User: Which surface of serine/threonine-protein kinase B from Roseovarius does this 64-residue minibinder cover?

Target: MTRPLALAACLMALATPTFSDSTELSDTGSCPGCDLTKAAFAGQAFVGANLIGATLEDSDFSTTDLFLAQLDEARADRINLRNASLKAATFVGASLRDADFRGADLSGARLKDADITNARFDGAILCNTVMPDGELSRETCR

Starting binder: GVDKAMERVKKKLKEKGLTKVSNLFKKNMEEVYEDVKEEFKDELSEEEIEELVEEAVLEIVDDV

Backbone model:
Amino acid sequence: MTRPLALAACLMALATPTFSDSTELSDTGSCPGCDLTKAAFAGQAFVGANLIGATLEDSDFSTTDLFLAQLDEARADRINLRNASLKAATFVGASLRDADFRGADLSGARLKDADITNARFDGAILCNTVMPDGELSRETCR
Amino acid sequence: GVDKAMERVKKKLKEKGLTKVSNLFKKNMEEVYEDVKEEFKDELSEEEIEELVEEAVLEIVDDV
């Protein structure tokens, strides 16, 4: 444990999620309301994770297993979810502006009331997906 | 409701080692059911809505 004491303010300025927030998600699989801005979790598994109200802007969750994850009310603009499994995940009321869902599997996911402005869905599976307006999408079922 | 599908869902989740998320899966799919019911309340009976969502639920769990 060798952190420079004189740089406490600099550690805050380095703008990575605090050790405790990233560690809480990694250790428990949940981190509601946490600040995970710019966090890097690509390829990891967080099945059933509680991330309600978390701040996830600019974070990398590409190729993660987020089956049943709860991201309601999350602030997740520009989140990288490329090729993630988001089956049955919830994003009710989440901010997902400019989010990257390319190749993601959103089967059974709920995006009701989410803001998906400029989000990218190229190659995503939107089968039985509840869209922001409440409409059920079945066009990419396979 | 998704109750009719849940016995088969629990069996499939057990096969995948995911027994502990059964209640969360049920909760999330019940929320999907309510959204679908609100959207289709003037077009489909409640029974037809249940069948649509049960089929969806089984398709999702088969793929996990």

Advisor: It covers a stretch of target loops and strands, from hydrophobic Phe67 and Leu68, past charged Arg110 and Lys112, to Asn128, Val130 and Leu136. The binder's second helix supplies most contacts. All structures and outcomes here are computational estimates, not measurements.

User: What does the first trial, binder Glu39 to Ser, do?

Advisor: Predicted affinity is about the same, so the starting design remains the incumbent, the best so far. This second-helix position trades a backbone hydrogen bond at target Leu136 for one at Gly134, and sheds a like charge beside target Glu135. These effects may cancel.

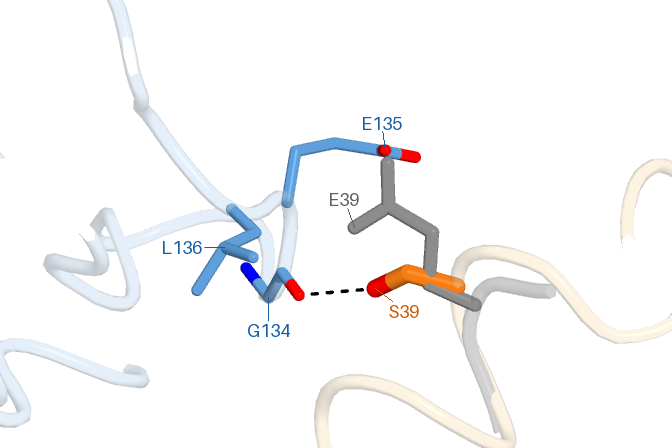
Glu39 to Ser, with the old side chain gray, the new one orange, and target Gly134, Glu135 and Leu136 blue. In every panel, a dashed line is a polar contact in that particular model; the text goes by what most predictions agree on, which may be fewer bonds.

User: And Val32 to Tyr, in the middle of that helix?

Advisor: The modelled interaction gets much stronger, making this the incumbent. Valine touches target Arg110 and Val130. Tyrosine keeps both, reaches Gly108, Asn128 and Leu136, and hydrogen-bonds to the Asn128 backbone. Its broad ring and polar tip probably fill space that valine leaves empty.

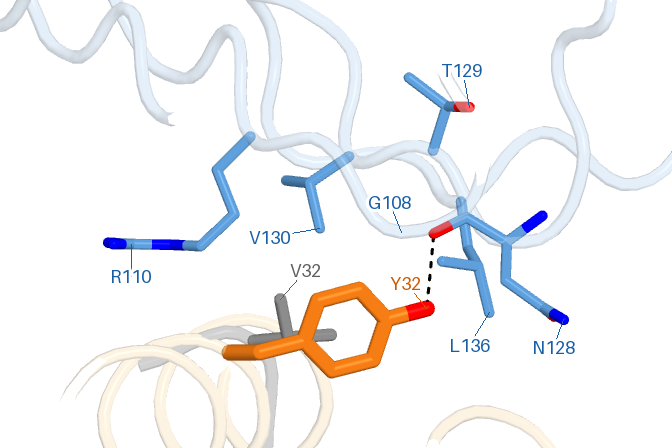
Val32 to Tyr among target Gly108, Arg110, Asn128, Val130 and Leu136.

User: What about Asn28 to Phe with Ile60 to Tyr?

Advisor: The pair ranks far lower. In the incumbent, Asn28 touches target Leu68 and hydrogen-bonds to the Ala88 backbone, while third-helix Ile60 meets target Gly108. The variant cannot be placed reliably, so a lost hydrogen bond or crowding by either ring is only a guess.

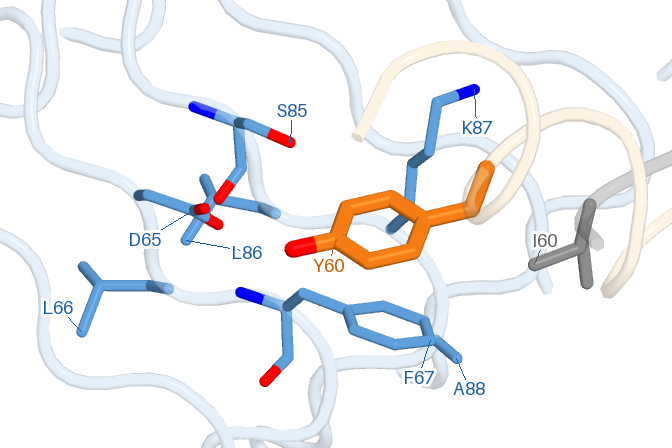
Ile60 to Tyr, laid onto the earlier design's pose, near target Phe67, Lys87 and Ala88.

User: How does Leu52 to Tyr fare in the third helix?

Advisor: The ranking is essentially unchanged, and leucine stays. Both side chains rest against target Leu136. Tyrosine adds a hydrogen bond to target Asn128, without evident benefit.

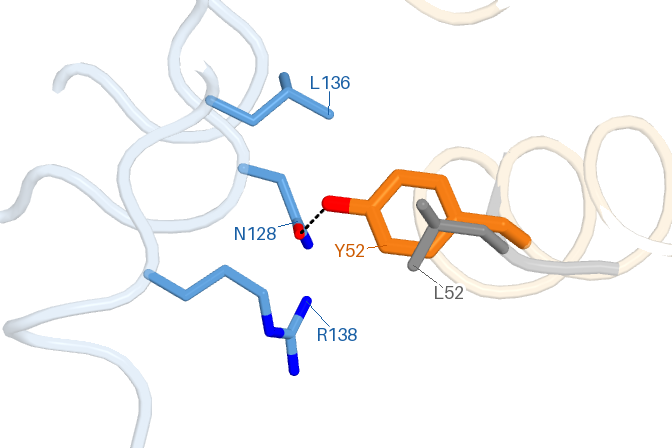
Leu52 to Tyr beside target Asn128, Leu136 and Arg138.

User: What happens with Glu39 to Asp plus Phe40 to Lys?

Advisor: Predicted affinity is higher, and both second-helix mutations carry forward. The shorter aspartate still touches target Gly134 and Glu135, avoids the close like-charge pairing, and hydrogen-bonds to the Leu136 backbone. Lysine, like phenylalanine, lies against target Leu136. Better placement of the acid may help, but neither mutation is tested alone.

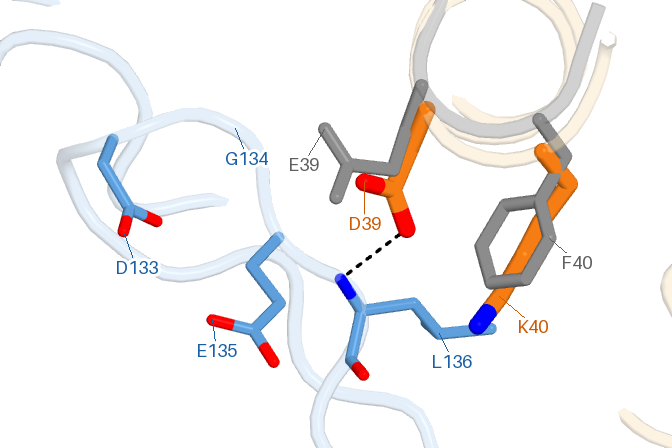
Glu39 to Asp and Phe40 to Lys beside target Gly134, Glu135 and Leu136.

User: And Val36 to Arg, one turn back?

Advisor: This is expected to reduce affinity sharply. Valine sits against target Leu136, whereas the arginine variant has no dependable modelled placement. A long, charged side chain plausibly suits this hydrophobic spot poorly.

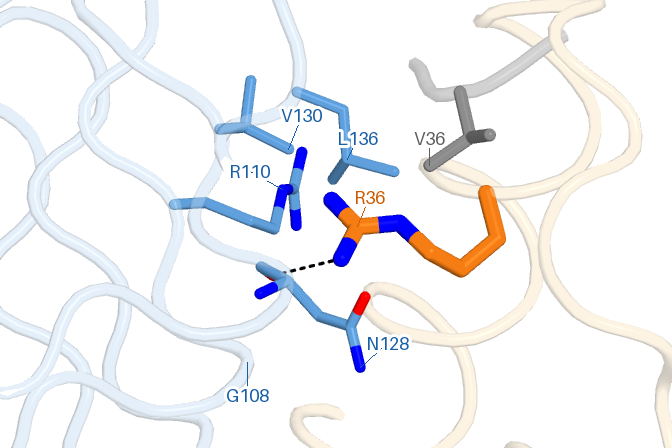
Val36 to Arg with target Arg110, Val130 and Leu136.

User: What of Val21 to Met with Ala56 to His?

Advisor: The modelled interaction gets weaker. In the binder's loop, methionine keeps target Leu68 and adds Val47. In the third helix, histidine keeps alanine's contact with target Asn128 and hydrogen-bonds to it and Arg138. Binder Tyr32 loses its packing against Asn128, possibly through crowding, though either mutation could be responsible.

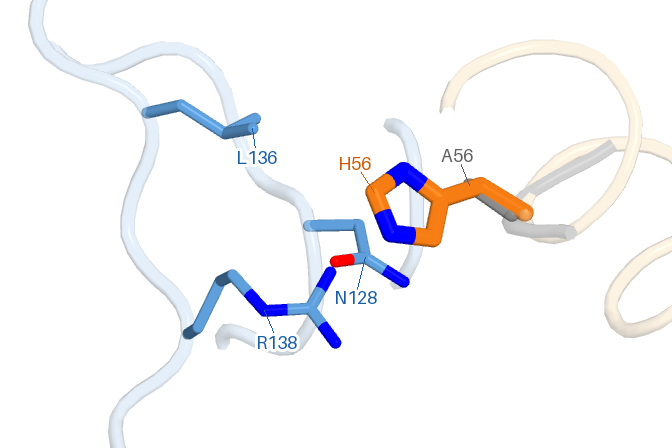
Ala56 to His near target Asn128, Leu136 and Arg138.

User: How about Leu18 to Lys with Tyr32 to Met?

Advisor: This ranks lower. Lysine, in the loop, retains target Phe67 and adds a salt bridge to Asp65. Methionine keeps only target Arg110, giving up tyrosine's wider packing and hydrogen bond. That loss is a plausible cause, although this trial does not isolate it.

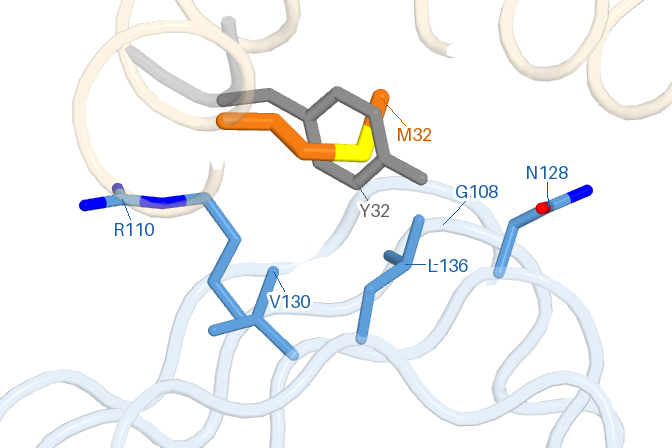
Tyr32 to Met among target Gly108, Arg110, Asn128 and Val130.

User: And Leu24 to Tyr with Ala56 to Arg?

Advisor: Predicted affinity is far lower. Early in the second helix, tyrosine keeps target Gln70 but exchanges Gly48 for Leu68. Arginine keeps target Asn128 and hydrogen-bonds to the Gly108 backbone, while binder Leu13 leaves target Phe67. Either larger side chain might shift how the binder sits.

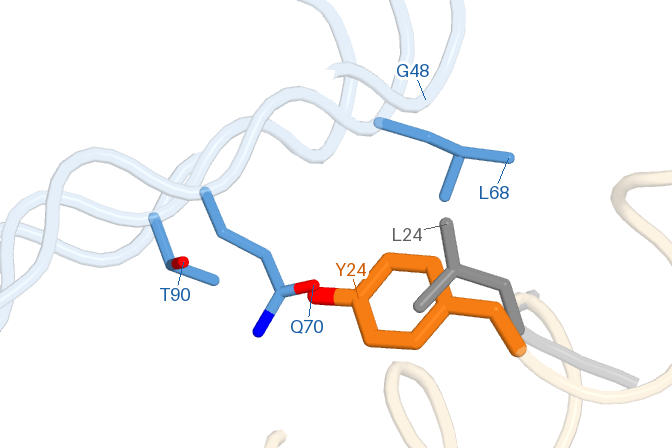
Leu24 to Tyr near target Gly48, Leu68 and Gln70.

User: What does Lys40 to Arg do?

Advisor: It makes the modelled interaction much weaker. Lysine leans on target Leu136, but arginine finds no lasting partner, and binder Leu18 loses target Phe67. Charge alone seems insufficient here. Since other contacts form, the size of the drop is hard to explain.

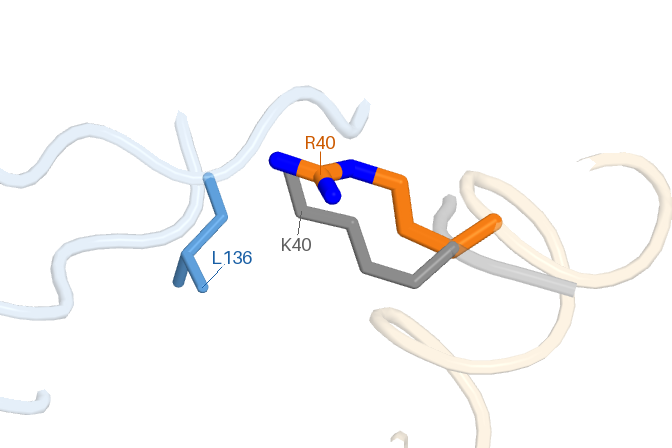
Lys40 to Arg with target Leu136.

User: And Val36 to Tyr?

Advisor: It ranks lower. Both residues touch target Leu136, but binder Tyr32 now loses target Gly108. Together with the arginine result, this suggests that position 36 prefers a compact side chain.

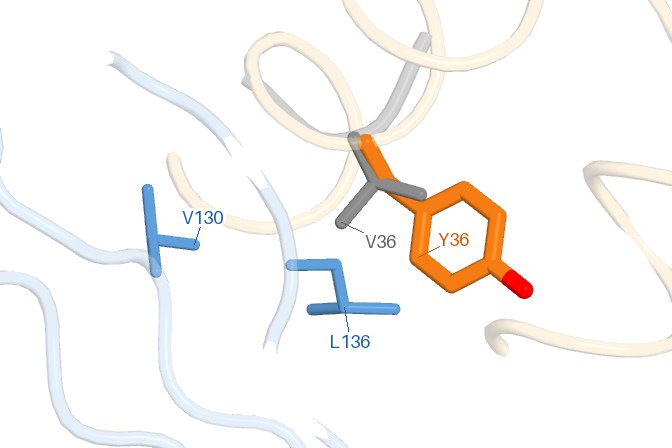
Val36 to Tyr beside target Val130 and Leu136.

User: What about Leu24 to Asn?

Advisor: Predicted affinity falls steeply. Asparagine hydrogen-bonds to target Gln70 but drops leucine's contact with Gly48, and binder Leu13, Leu18 and Phe25 all leave target Phe67. Leucine's shape and hydrophobicity may keep this end seated.

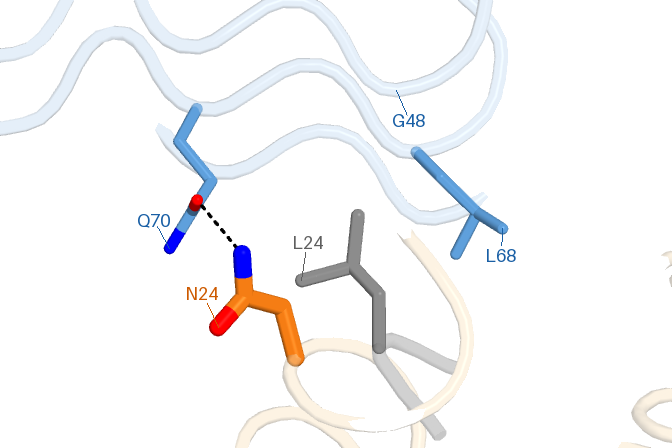
Leu24 to Asn near target Gly48, Leu68 and Gln70.

User: How does Tyr32 to Ile compare?

Advisor: It is expected to reduce affinity. Isoleucine retains target Gly108, Arg110 and Val130 but loses Asn128, including the backbone hydrogen bond. Valine and methionine also lack that bond, supporting a role for tyrosine's reach and hydroxyl.

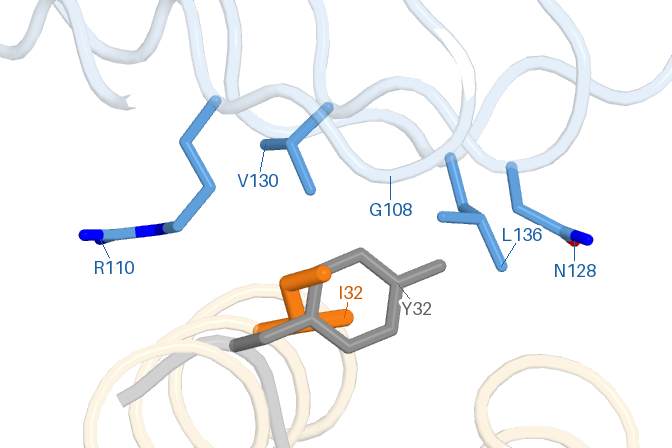
Tyr32 to Ile among target Gly108, Arg110, Asn128 and Val130.

User: And Asp39 to Ser?

Advisor: The modelled interaction gets weaker. Serine hydrogen-bonds to target Gly134 and Glu135 instead of Leu136, and binder Lys40 also loses Leu136. Serine roughly matches glutamate in the starting design, so aspartate's advantage may lie in its geometry and neighbors more than its charge.

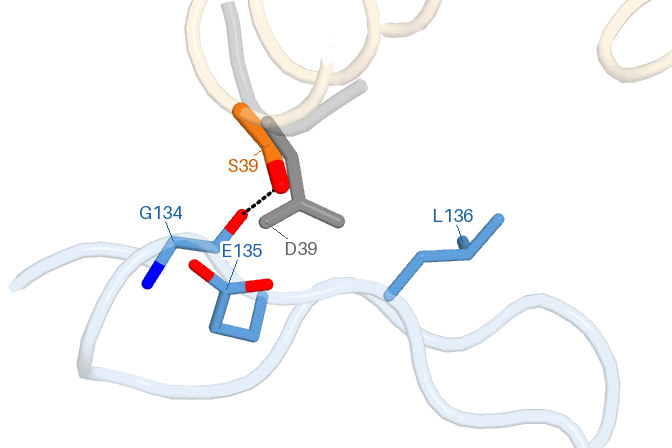
Asp39 to Ser beside target Gly134, Glu135 and Leu136.

User: What happens with Phe25 to Ala?

Advisor: It ranks higher and becomes the incumbent. This second-helix position gives up target Phe67 but keeps Leu68, which binder Leu24 now touches too. Binder Tyr32 loses packing against target Asn128 while keeping its hydrogen bond. Removing the ring may let the helix settle, though the contacts do not clearly explain the gain.

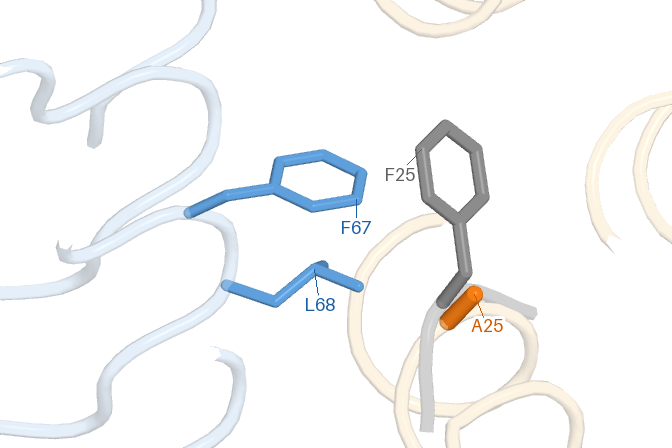
Phe25 to Ala beside target Phe67 and Leu68.

User: And Ala25 to Ile with Ala56 to Gln?

Advisor: Predicted affinity is lower, so both alanines stay. Isoleucine still touches only target Leu68. Glutamine adds target Gly108 and a hydrogen bond to Asn128, while binder Leu13 and Leu18 lose target Phe67. Extra bulk at either position may disturb the fit.

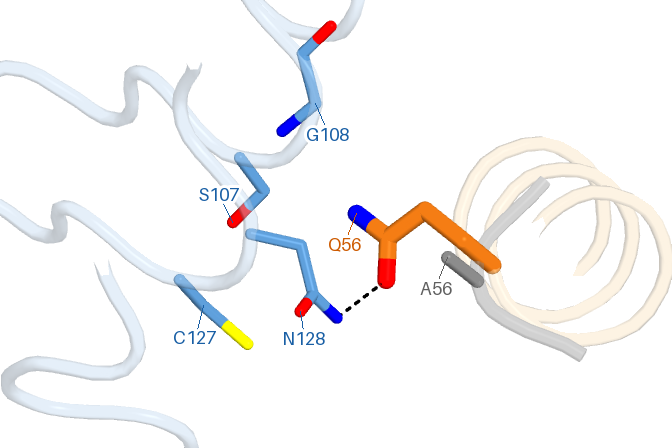
Ala56 to Gln near target Ser107, Gly108 and Asn128.

User: Which design is best overall?

Advisor: The one carrying Phe25 to Ala, Val32 to Tyr, Glu39 to Asp and Phe40 to Lys. It ranks far above the start, with a confidently predicted interface.

Final binder: GVDKAMERVKKKLKEKGLTKVSNLAKKNMEEYYEDVKEDKKDELSEEEIEELVEEAVLEIVDDV

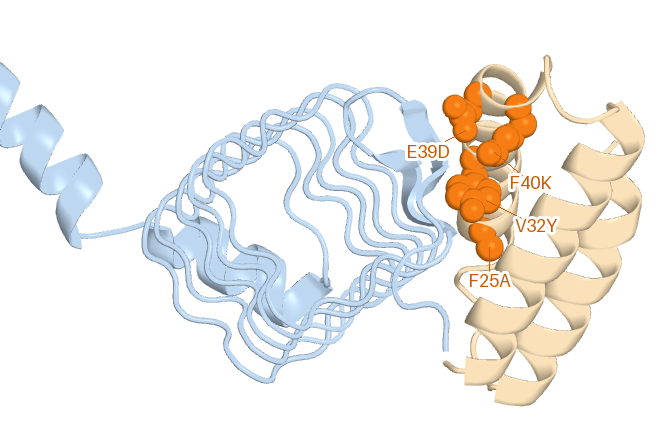
The final complex, with the target pale blue, the binder pale orange, and side chains that differ from the start as orange spheres.

User: What does this target want from a binder?

Advisor: The predictions favor a central tyrosine at binder position 32, spanning target Gly108, Arg110 and Val130 and hydrogen-bonding to the Asn128 backbone. Nearby, binder Glu31, Asp35 and Glu38 pair with target Arg110 or Lys112, though no trial tests them.

At one end, they favor hydrophobic Leu24 and small Ala25 over target Leu68, with binder Leu13 and Leu18 covering target Phe67 and binder Asn28 bonding to the target backbone. At the other, they favor compact Val36, short acidic Asp39 and Lys40 around target Leu136.

They argue against arginine at 36 or 40, tyrosine at 36, asparagine at 24 and aliphatic replacements at 32. Every enlargement of binder Ala56 also ranks lower despite new hydrogen bonds, although always alongside another mutation.